User: The target is tRNA-splicing endonuclease subunit Sen15, from Hypocreales.

Target sequence: MPEQQTGGDAREGERRSVDNVTRTVMSNLQDQHDWTDIDIHEGQGFPRPLIRGLPPKRLYLHPDDQIEALAHERSTGEKLFQDPELEWVLAVHLIENWSLSRFAAVFDSIPQEPARRTKRFVLAAVHNDSTVVYYLMNEGMVKPRQN

Starting binder: APATANMSRDNKRSLLASPKNFLDGQAEVLKSGALKDKKDHAISKSNYDEEKADWQEVAASLQ

Predicted complex (target, then binder):
Amino acid sequence: MPEQQTGGDAREGERRSVDNVTRTVMSNLQDQHDWTDIDIHEGQGFPRPLIRGLPPKRLYLHPDDQIEALAHERSTGEKLFQDPELEWVLAVHLIENWSLSRFAAVFDSIPQEPARRTKRFVLAAVHNDSTVVYYLMNEGMVKPRQN
Amino acid sequence: APATANMSRDNKRSLLASPKNFLDGQAEVLKSGALKDKKDHAISKSNYDEEKADWQEVAASLQ
Repeated sequence: MPEQQTGGDAREGERRSVDNVTRTVMSNLQDQHDWTDIDIHEGQGFPRPLIRGLPPKRLYLHPDDQIEALAHERSTGEKLFQDPELEWVLAVHLIENWSLSRFAAVFDSIPQEPARRTKRFVLAAVHNDSTVVYYLMNEGMVKPRQN
Repeated sequence: APATANMSRDNKRSLLASPKNFLDGQAEVLKSGALKDKKDHAISKSNYDEEKADWQEVAASLQ
């Protein structure tokens, strides 16, 4: 509950709020969505805490990789197994102010994975009733290859 | 001068698509009345208006 605005008090309140929303999303991922290997990444280089975790199934398959998977199935008669990948998650409260430049700073803070074509993260928006809505955020919309 | 002024046109396009989904979600929450606390509603409305304007400014710069 805000009483007075001072630089230290405002920063402490914001940090506590960010920690609260981050913990809410961690619990939701683990308890409602069966994610594993969940960890928090924070400190130098991160504009705010980010969650790293393993979903129970693959969240995103680039169109070019989807084409390869279908070709594999055609040639062998077997589906190509798509292992889930560790994903970055940004937890925010629905009422926070998020500019495009803030989102860009988040993308800049995460590494480009060698096997990925573009950076991505999951945006987890916590609502007032603690419901969490998830959005897939891509740093670039890569169109399928044209042949 | 917005922070995105020096970005390439392709970078601006890629930055617009995913955040639009979140922006639309905020609009639906405001429209639905799901934010029962009047102070939270007012904060969310103010933030949505600023974020929408920011998004629209970047989108307009691509014309």

Expert: All structures and changes in binding here are predictions, not measurements.

User: Tell me whether p.Ala1Ser leaves the binder binding Sen15 better or worse.

Expert: Neither; predicted binding looks about equal. The binder's terminal Ala1 has no lasting contact, and serine only grazes target Ser101. Binder Ser14 also picks up target Glu139, without evident benefit. The starting binder remains the parent sequence.

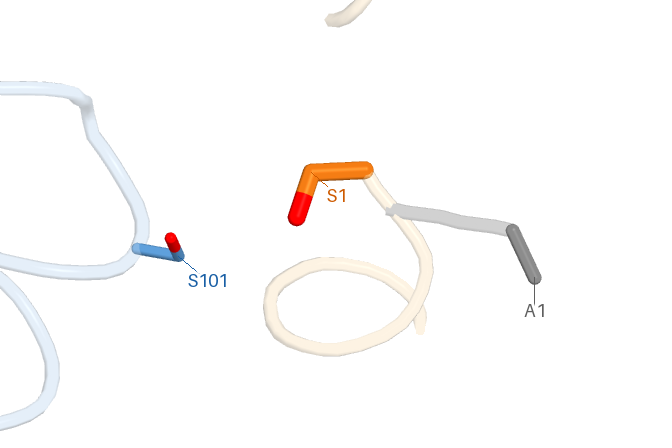
The p.Ala1Ser swap near target Ser101, with the old side chain gray, the new one orange and the target blue. In every panel, a dashed line is a polar contact in that particular model; some don't hold up in repeat predictions, and the text doesn't count them.

User: Does p.Ser14Gln + p.Leu16Val + p.Phe22Val make the binder less effective?

Expert: Yes, far less effective by prediction. In the parent's second helix, Ser14 meets target Gly140, Leu16 brushes Leu100, and Phe22 nestles among target Phe103, Leu123, Ala125 and Tyr135. The variant cannot be placed reliably. Valine may be too small for that hydrophobic pocket, though the swap is not isolated.

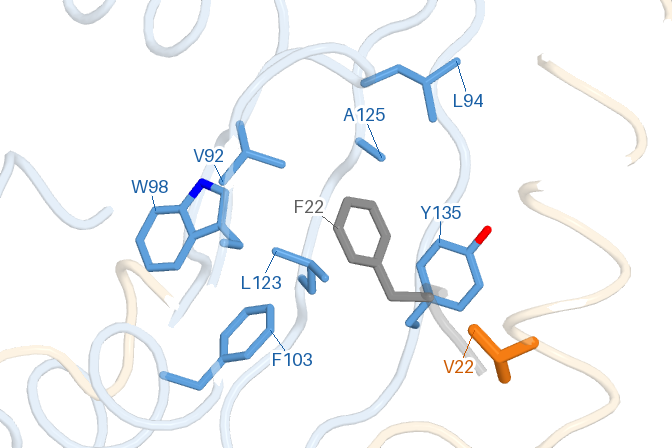
The p.Phe22Val swap overlaid on the parent pose, among target Phe103, Leu123, Ala125 and Tyr135.

User: Would p.Ser14Ala + p.Phe22Leu + p.Leu35Ile hurt the binder's grip?

Expert: Yes, it should weaken binding greatly. Besides positions 14 and 22, it alters the binder's loop residue Leu35, which rests on target Ile95 and Asn128. No dependable pose emerges. Leucine keeps position 22 hydrophobic but lacks the broad ring, which could matter, as could either accompanying swap.

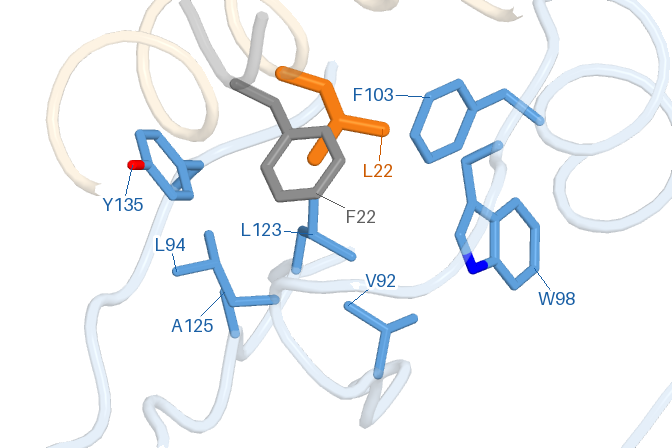
The p.Phe22Leu swap overlaid on the parent pose, near target Phe103, Leu123 and Tyr135.

User: Is p.Ser44Leu an improvement over the parent sequence?

Expert: Yes, a large predicted improvement. Ser44, in the binder's third helix, contacts only target Ile95, whereas leucine reaches both Leu94 and Ile95. A larger nonpolar side chain probably shields this greasy target loop from water better than a small hydroxyl group can. This variant becomes the parent sequence.

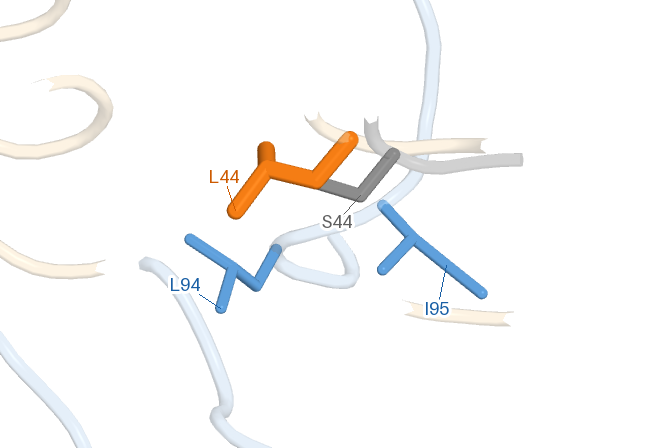
The p.Ser44Leu swap beside target Leu94 and Ile95.

User: Is binding better or worse with p.Leu35Trp + p.Asp54Phe?

Expert: Far worse, as modelled. In the parent, Leu35 lies against target Asn128, and Asp54 in the third helix hydrogen-bonds to the backbone of target Leu100. Phenylalanine's side chain cannot make that bond, and tryptophan may crowd the loop, but without a trustworthy pose both explanations are tentative.

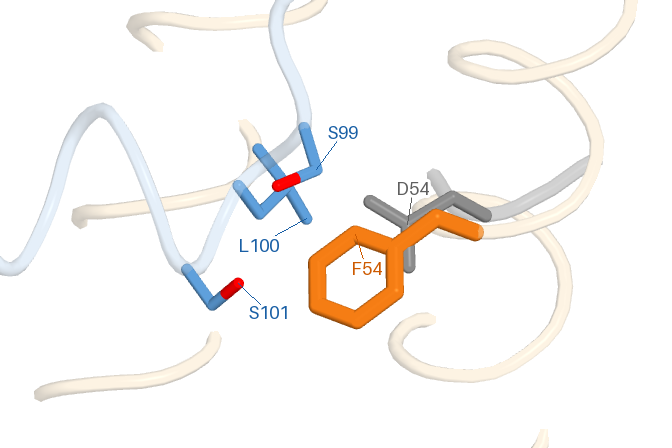
The p.Asp54Phe swap overlaid on the parent pose, by target Ser99, Leu100 and Ser101.

User: Does p.Arg13Met + p.Ser14Arg render the binder less effective?

Expert: No, it is predicted to be equally effective. Binder position 13 makes no stable contact with either side chain. Ser14 only skims the target loop around Glu139 and Gly140, and arginine likewise skims Met141. The parent sequence stays.

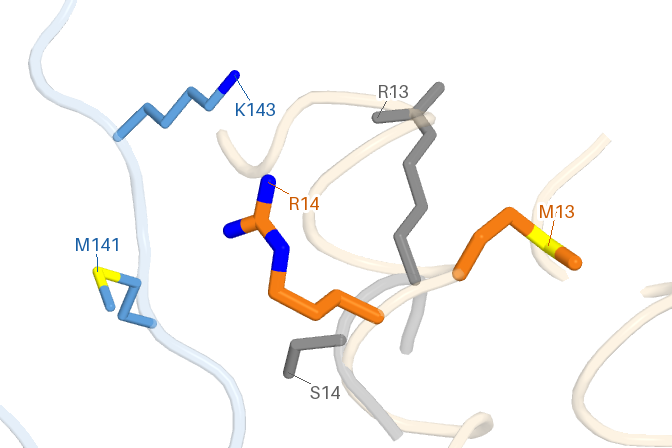
The p.Arg13Met + p.Ser14Arg swaps with target Met141 and Lys143.

User: Would p.Leu16Ile + p.Leu44Val loosen the binder's hold?

Expert: Yes, weaker binding is expected. Binder position 16 grazes target Leu100 either way, and Val44 still meets target Leu94 and Ile95. The shorter valine may cover them less fully, but the contacts do not clearly explain the loss, and some packing is even gained elsewhere.

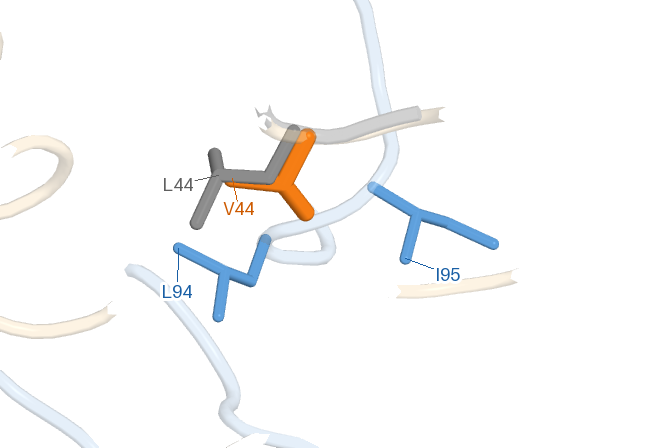
The p.Leu44Val swap against target Leu94 and Ile95.

User: Does p.Arg13Val + p.Asn47Leu + p.Trp55Asp improve on the parent sequence?

Expert: No, it is a large computed step backward. Binder Arg13 has no steady partner, but in the third helix Asn47 hydrogen-bonds to target Asn97 and the Ile95 backbone, while Trp55 leans on target Leu100. The variant's placement is uncertain. Plausibly, leucine forfeits those bonds and aspartate puts charge beside a hydrophobic surface.

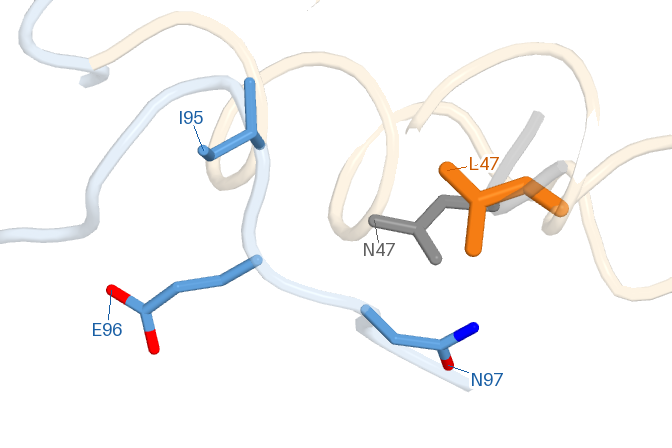
The p.Asn47Leu swap overlaid on the parent pose, alongside target Ile95, Glu96 and Asn97.

User: Tell me whether p.Gln26His + p.Leu35Phe + p.Leu44Phe binds better or worse.

Expert: Much worse, by prediction. The parent's Gln26 lightly touches target Leu94, Leu35 meets Asn128, and Leu44 covers Leu94 and Ile95. Three new rings may overcrowd this region, although there is no reliable pose to show it.

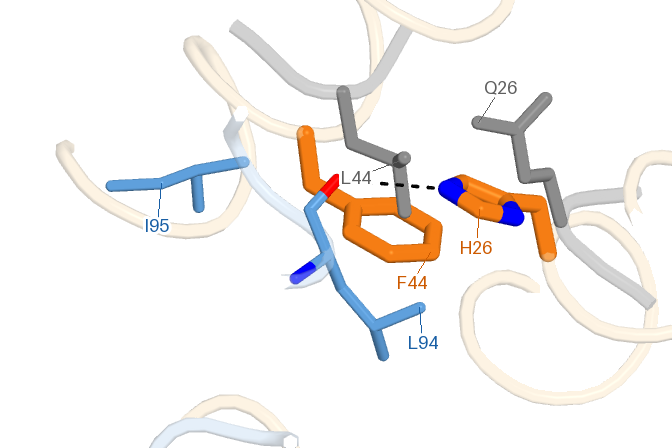
The p.Gln26His + p.Leu44Phe swaps near target Leu94 and Ile95.

User: Is the binder less effective with p.Phe22Lys + p.Glu50His + p.Val58Met?

Expert: Yes, it is modelled as less effective. Binder Lys22 still reaches target Phe103 and Leu123 but loses Tyr135. In the binder's third helix, His50 lacks glutamate's hydrogen bond to target Asn97, while Met58 keeps valine's contact with Leu100. Binder Asn47 also loses its bond to Asn97, and Trp55 its packing against Leu100. Charge in the pocket and fewer hydrogen bonds could both contribute.

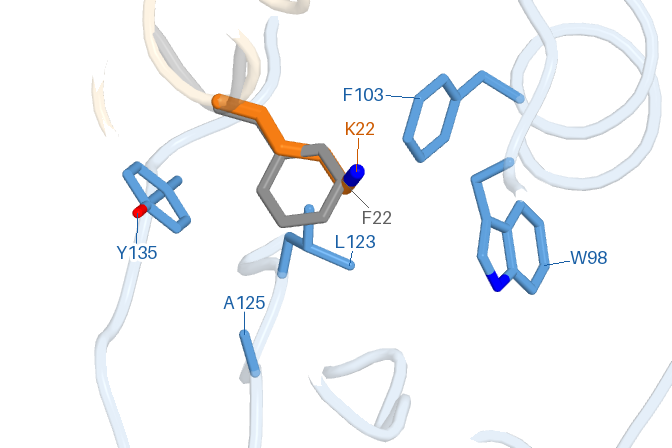
The p.Phe22Lys swap among target Trp98, Phe103, Leu123 and Tyr135.

User: Would p.Ala1Ser + p.Asn11Gln hurt the binder's grip?

Expert: No, it should improve it. Neither binder position, at the terminus or in the second helix, touches the target consistently before or after, so contacts offer no explanation. The earlier neutral result for p.Ala1Ser hints at Gln11, though that involved a different parent. Both swaps are carried forward.

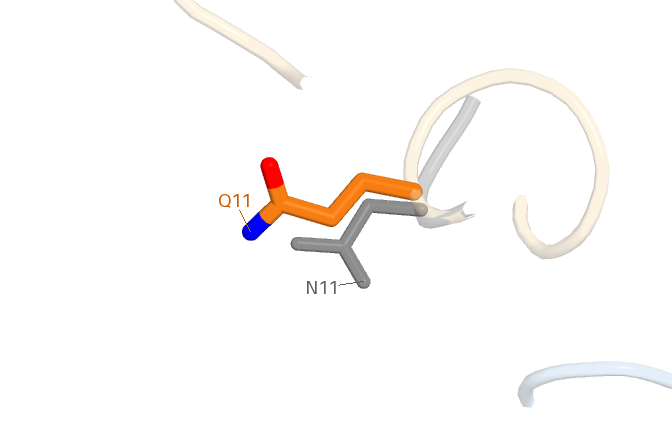
The p.Asn11Gln swap, with no target residue close enough to draw.

User: Is p.Ala17Asp + p.Asn21Arg + p.Phe22Pro an improvement?

Expert: No, it is a major predicted setback. The binder sits differently: position 17 loses its faint touch on target Met141, position 21 moves from target Tyr135 to Leu136, and position 22 leaves the hydrophobic pocket for target Asn138. Losing the ring probably contributes, and proline may also distort the second helix.

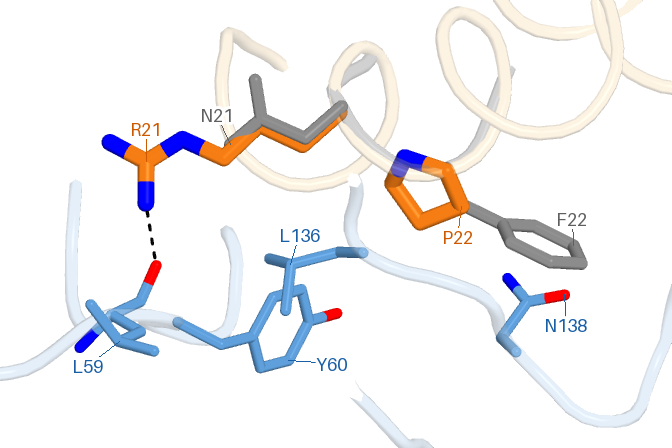
The p.Asn21Arg + p.Phe22Pro swaps in the variant's pose, near target Leu136 and Asn138.

User: Does p.Asp54Glu leave binding better or worse?

Expert: Neither; computed binding is about equal. Binder Glu54 preserves aspartate's hydrogen bond to the target Leu100 backbone and adds packing against Ser99 and Leu100, while binder Trp55 loses its Leu100 contact. Either carboxylate seems to serve, and the parent sequence keeps Asp54.

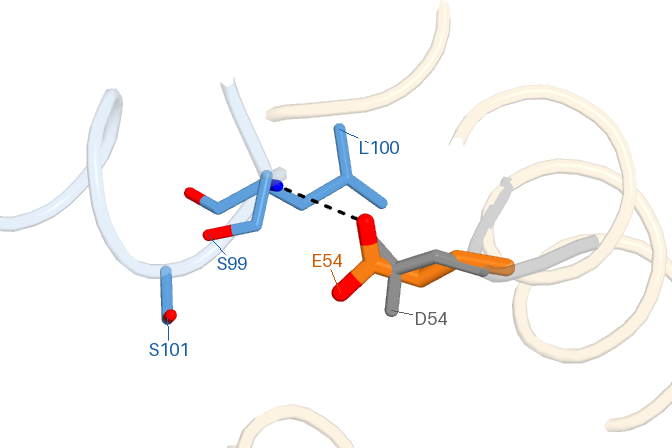
The p.Asp54Glu swap beside target Ser99, Leu100 and Ser101.

User: Does p.Gly25Phe make the binder less effective?

Expert: Yes, predicted binding falls. Gly25, in the binder's second helix, scarcely reaches target Tyr135, whereas phenylalanine presses against Leu94, Val133 and Tyr135. However, binder Phe22 trades target Phe103 for Leu94 and Ala125, and binder Leu35 and Asp40 both lose target Asn128. The added bulk seems to displace more useful contacts.

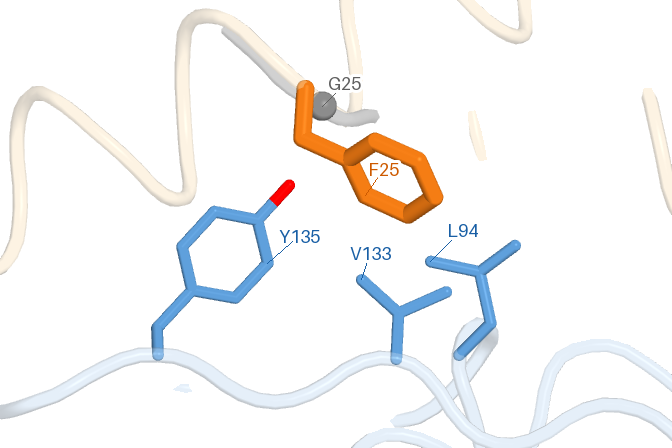
The p.Gly25Phe swap with target Leu94, Val133 and Tyr135.

User: Would p.Ser14Asn + p.Pro19Val + p.Asn21Pro weaken the grip?

Expert: No, it is expected to strengthen it. Binder Asn14 rests on target Glu139 and Gly140, where serine had Glu139 packing and a backbone hydrogen bond to Gly140. Val19 retains target Leu100 and Phe103 but drops Met137, and Pro21 keeps Tyr135.

The binder's first helix now meets target Ala104 and Ser101, its Leu15 shifts from Ala104 to Leu100, and its Trp55 leaves Leu100. Moving the proline may reseat the second helix, but no single swap can be credited. All three enter the parent sequence.

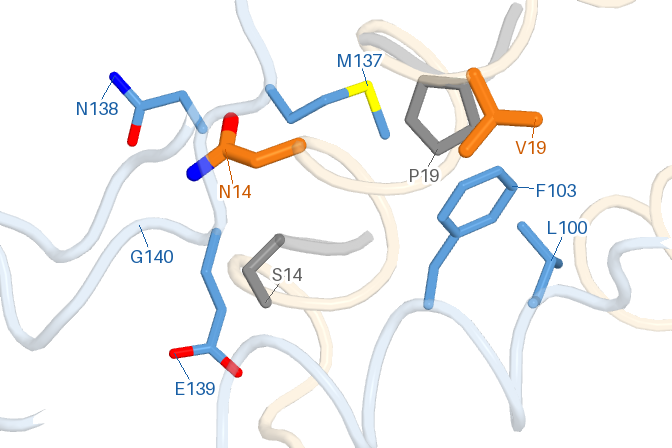
The p.Ser14Asn + p.Pro19Val swaps with target Leu100, Phe103, Glu139 and Gly140.

User: Is p.Leu15His + p.Ser18Gly an advance on that parent?

Expert: No, it is a predicted step backward. Binder Leu15 contacts target Leu100 and Phe107, while the more polar histidine meets Ala104 and Phe107. Binder Gly18 gives up serine's hydrogen bond to the target Asn138 backbone and most of its contact with Met137. Either loss could matter, and glycine may also loosen the second helix.

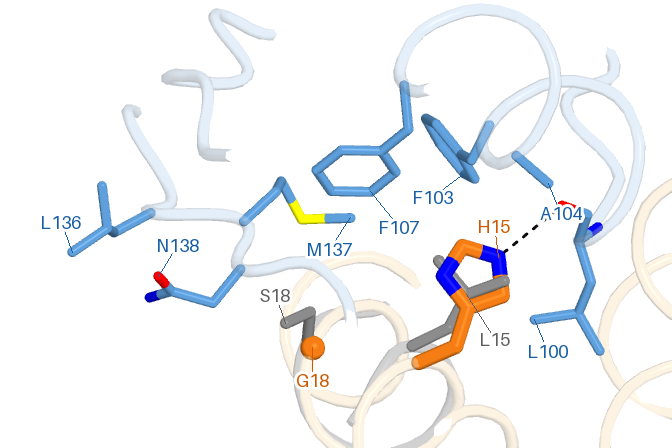
The p.Leu15His + p.Ser18Gly swaps near target Leu100, Phe107, Met137 and Asn138.

User: Tell me whether p.Val19Tyr + p.Ile43Met binds better or worse.

Expert: Worse, as computed. Binder Tyr19 adds target Ser99 to valine's partners, Leu100 and Phe103, and position 43 in the third helix keeps target Ile95. Yet binder Phe22 loses target Ala125, and Gln26 loses its packing and hydrogen bond with target Leu94. The larger tyrosine may nudge the second helix out of place.

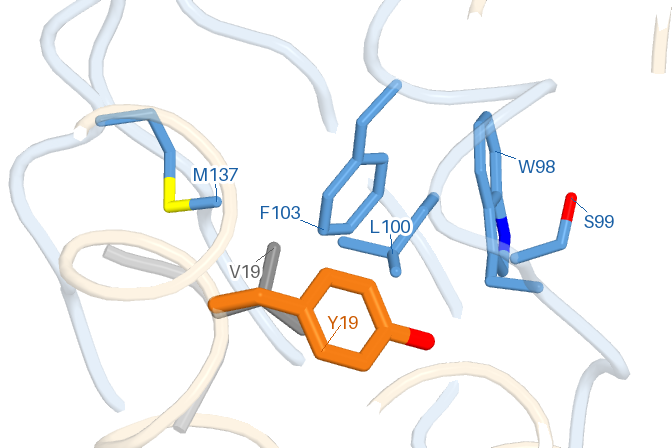
The p.Val19Tyr swap beside target Ser99, Leu100 and Phe103.

User: Does p.Pro21Tyr + p.Leu35Thr + p.Asn47Tyr render the binder less effective?

Expert: Yes, far less effective in the prediction. Binder position 21 still meets target Tyr135, but Thr35 only brushes Asn128, where leucine sat snugly. Binder Tyr47 lies along target Ile95, Glu96 and Asn97 without asparagine's hydrogen bonds, a likely cost that this variant does not isolate.

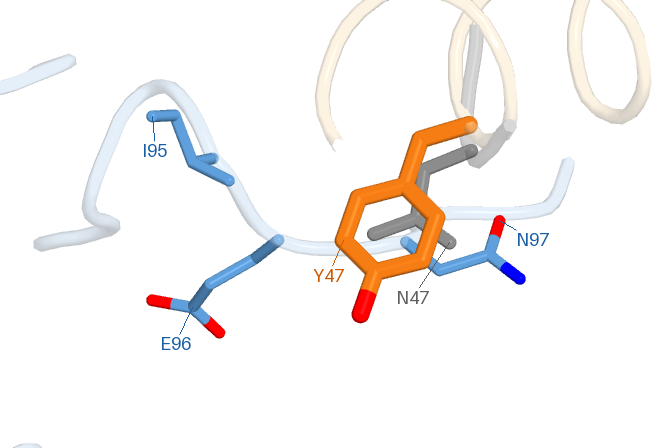
The p.Asn47Tyr swap alongside target Ile95, Glu96 and Asn97.

User: Which design comes out best overall?

Expert: The one carrying p.Ala1Ser + p.Asn11Gln + p.Ser14Asn + p.Pro19Val + p.Asn21Pro + p.Ser44Leu. It is predicted to bind far better than the start, with a confidently modelled interface.

Its sequence: SPATANMSRDQKRNLLASVKPFLDGQAEVLKSGALKDKKDHAILKSNYDEEKADWQEVAASLQ

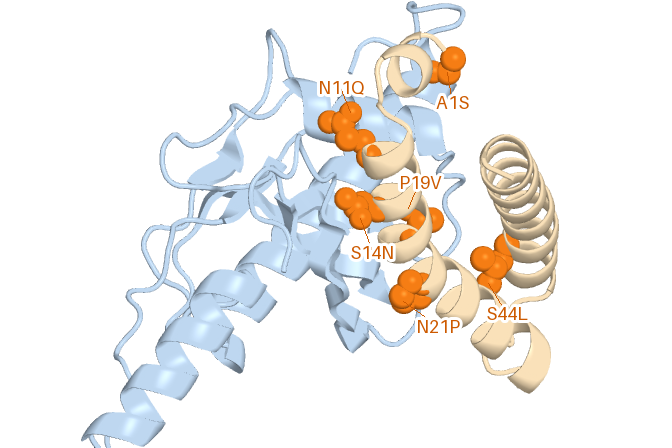
The whole complex, with the target pale blue, the binder pale orange and side chains that differ from the start as orange spheres.

User: What does Sen15 want from a binder?

Expert: The predictions favor well-fitted hydrophobic side chains bordered by hydrogen bonds. The clearest evidence is for leucine at binder position 44, covering target Leu94 and Ile95. Combined swaps suggest keeping binder Phe22 in the pocket of target Phe103, Leu123, Ala125 and Tyr135, binder Leu15 and a compact Val19 around target Leu100, and binder Leu35 against target Asn128.

Among polar groups, they appear to favor binder Ser18, Asn47 and an acidic residue at 54, bonding to the target backbone at Asn138, Ile95 and Leu100 respectively. Binder positions 13 and 14 look more tolerant. The predictions disfavor a bulky ring at binder position 25, along with variants that remove the ring at 22, replace leucine at 35 or 44, or trade those hydrogen bonds for extra bulk.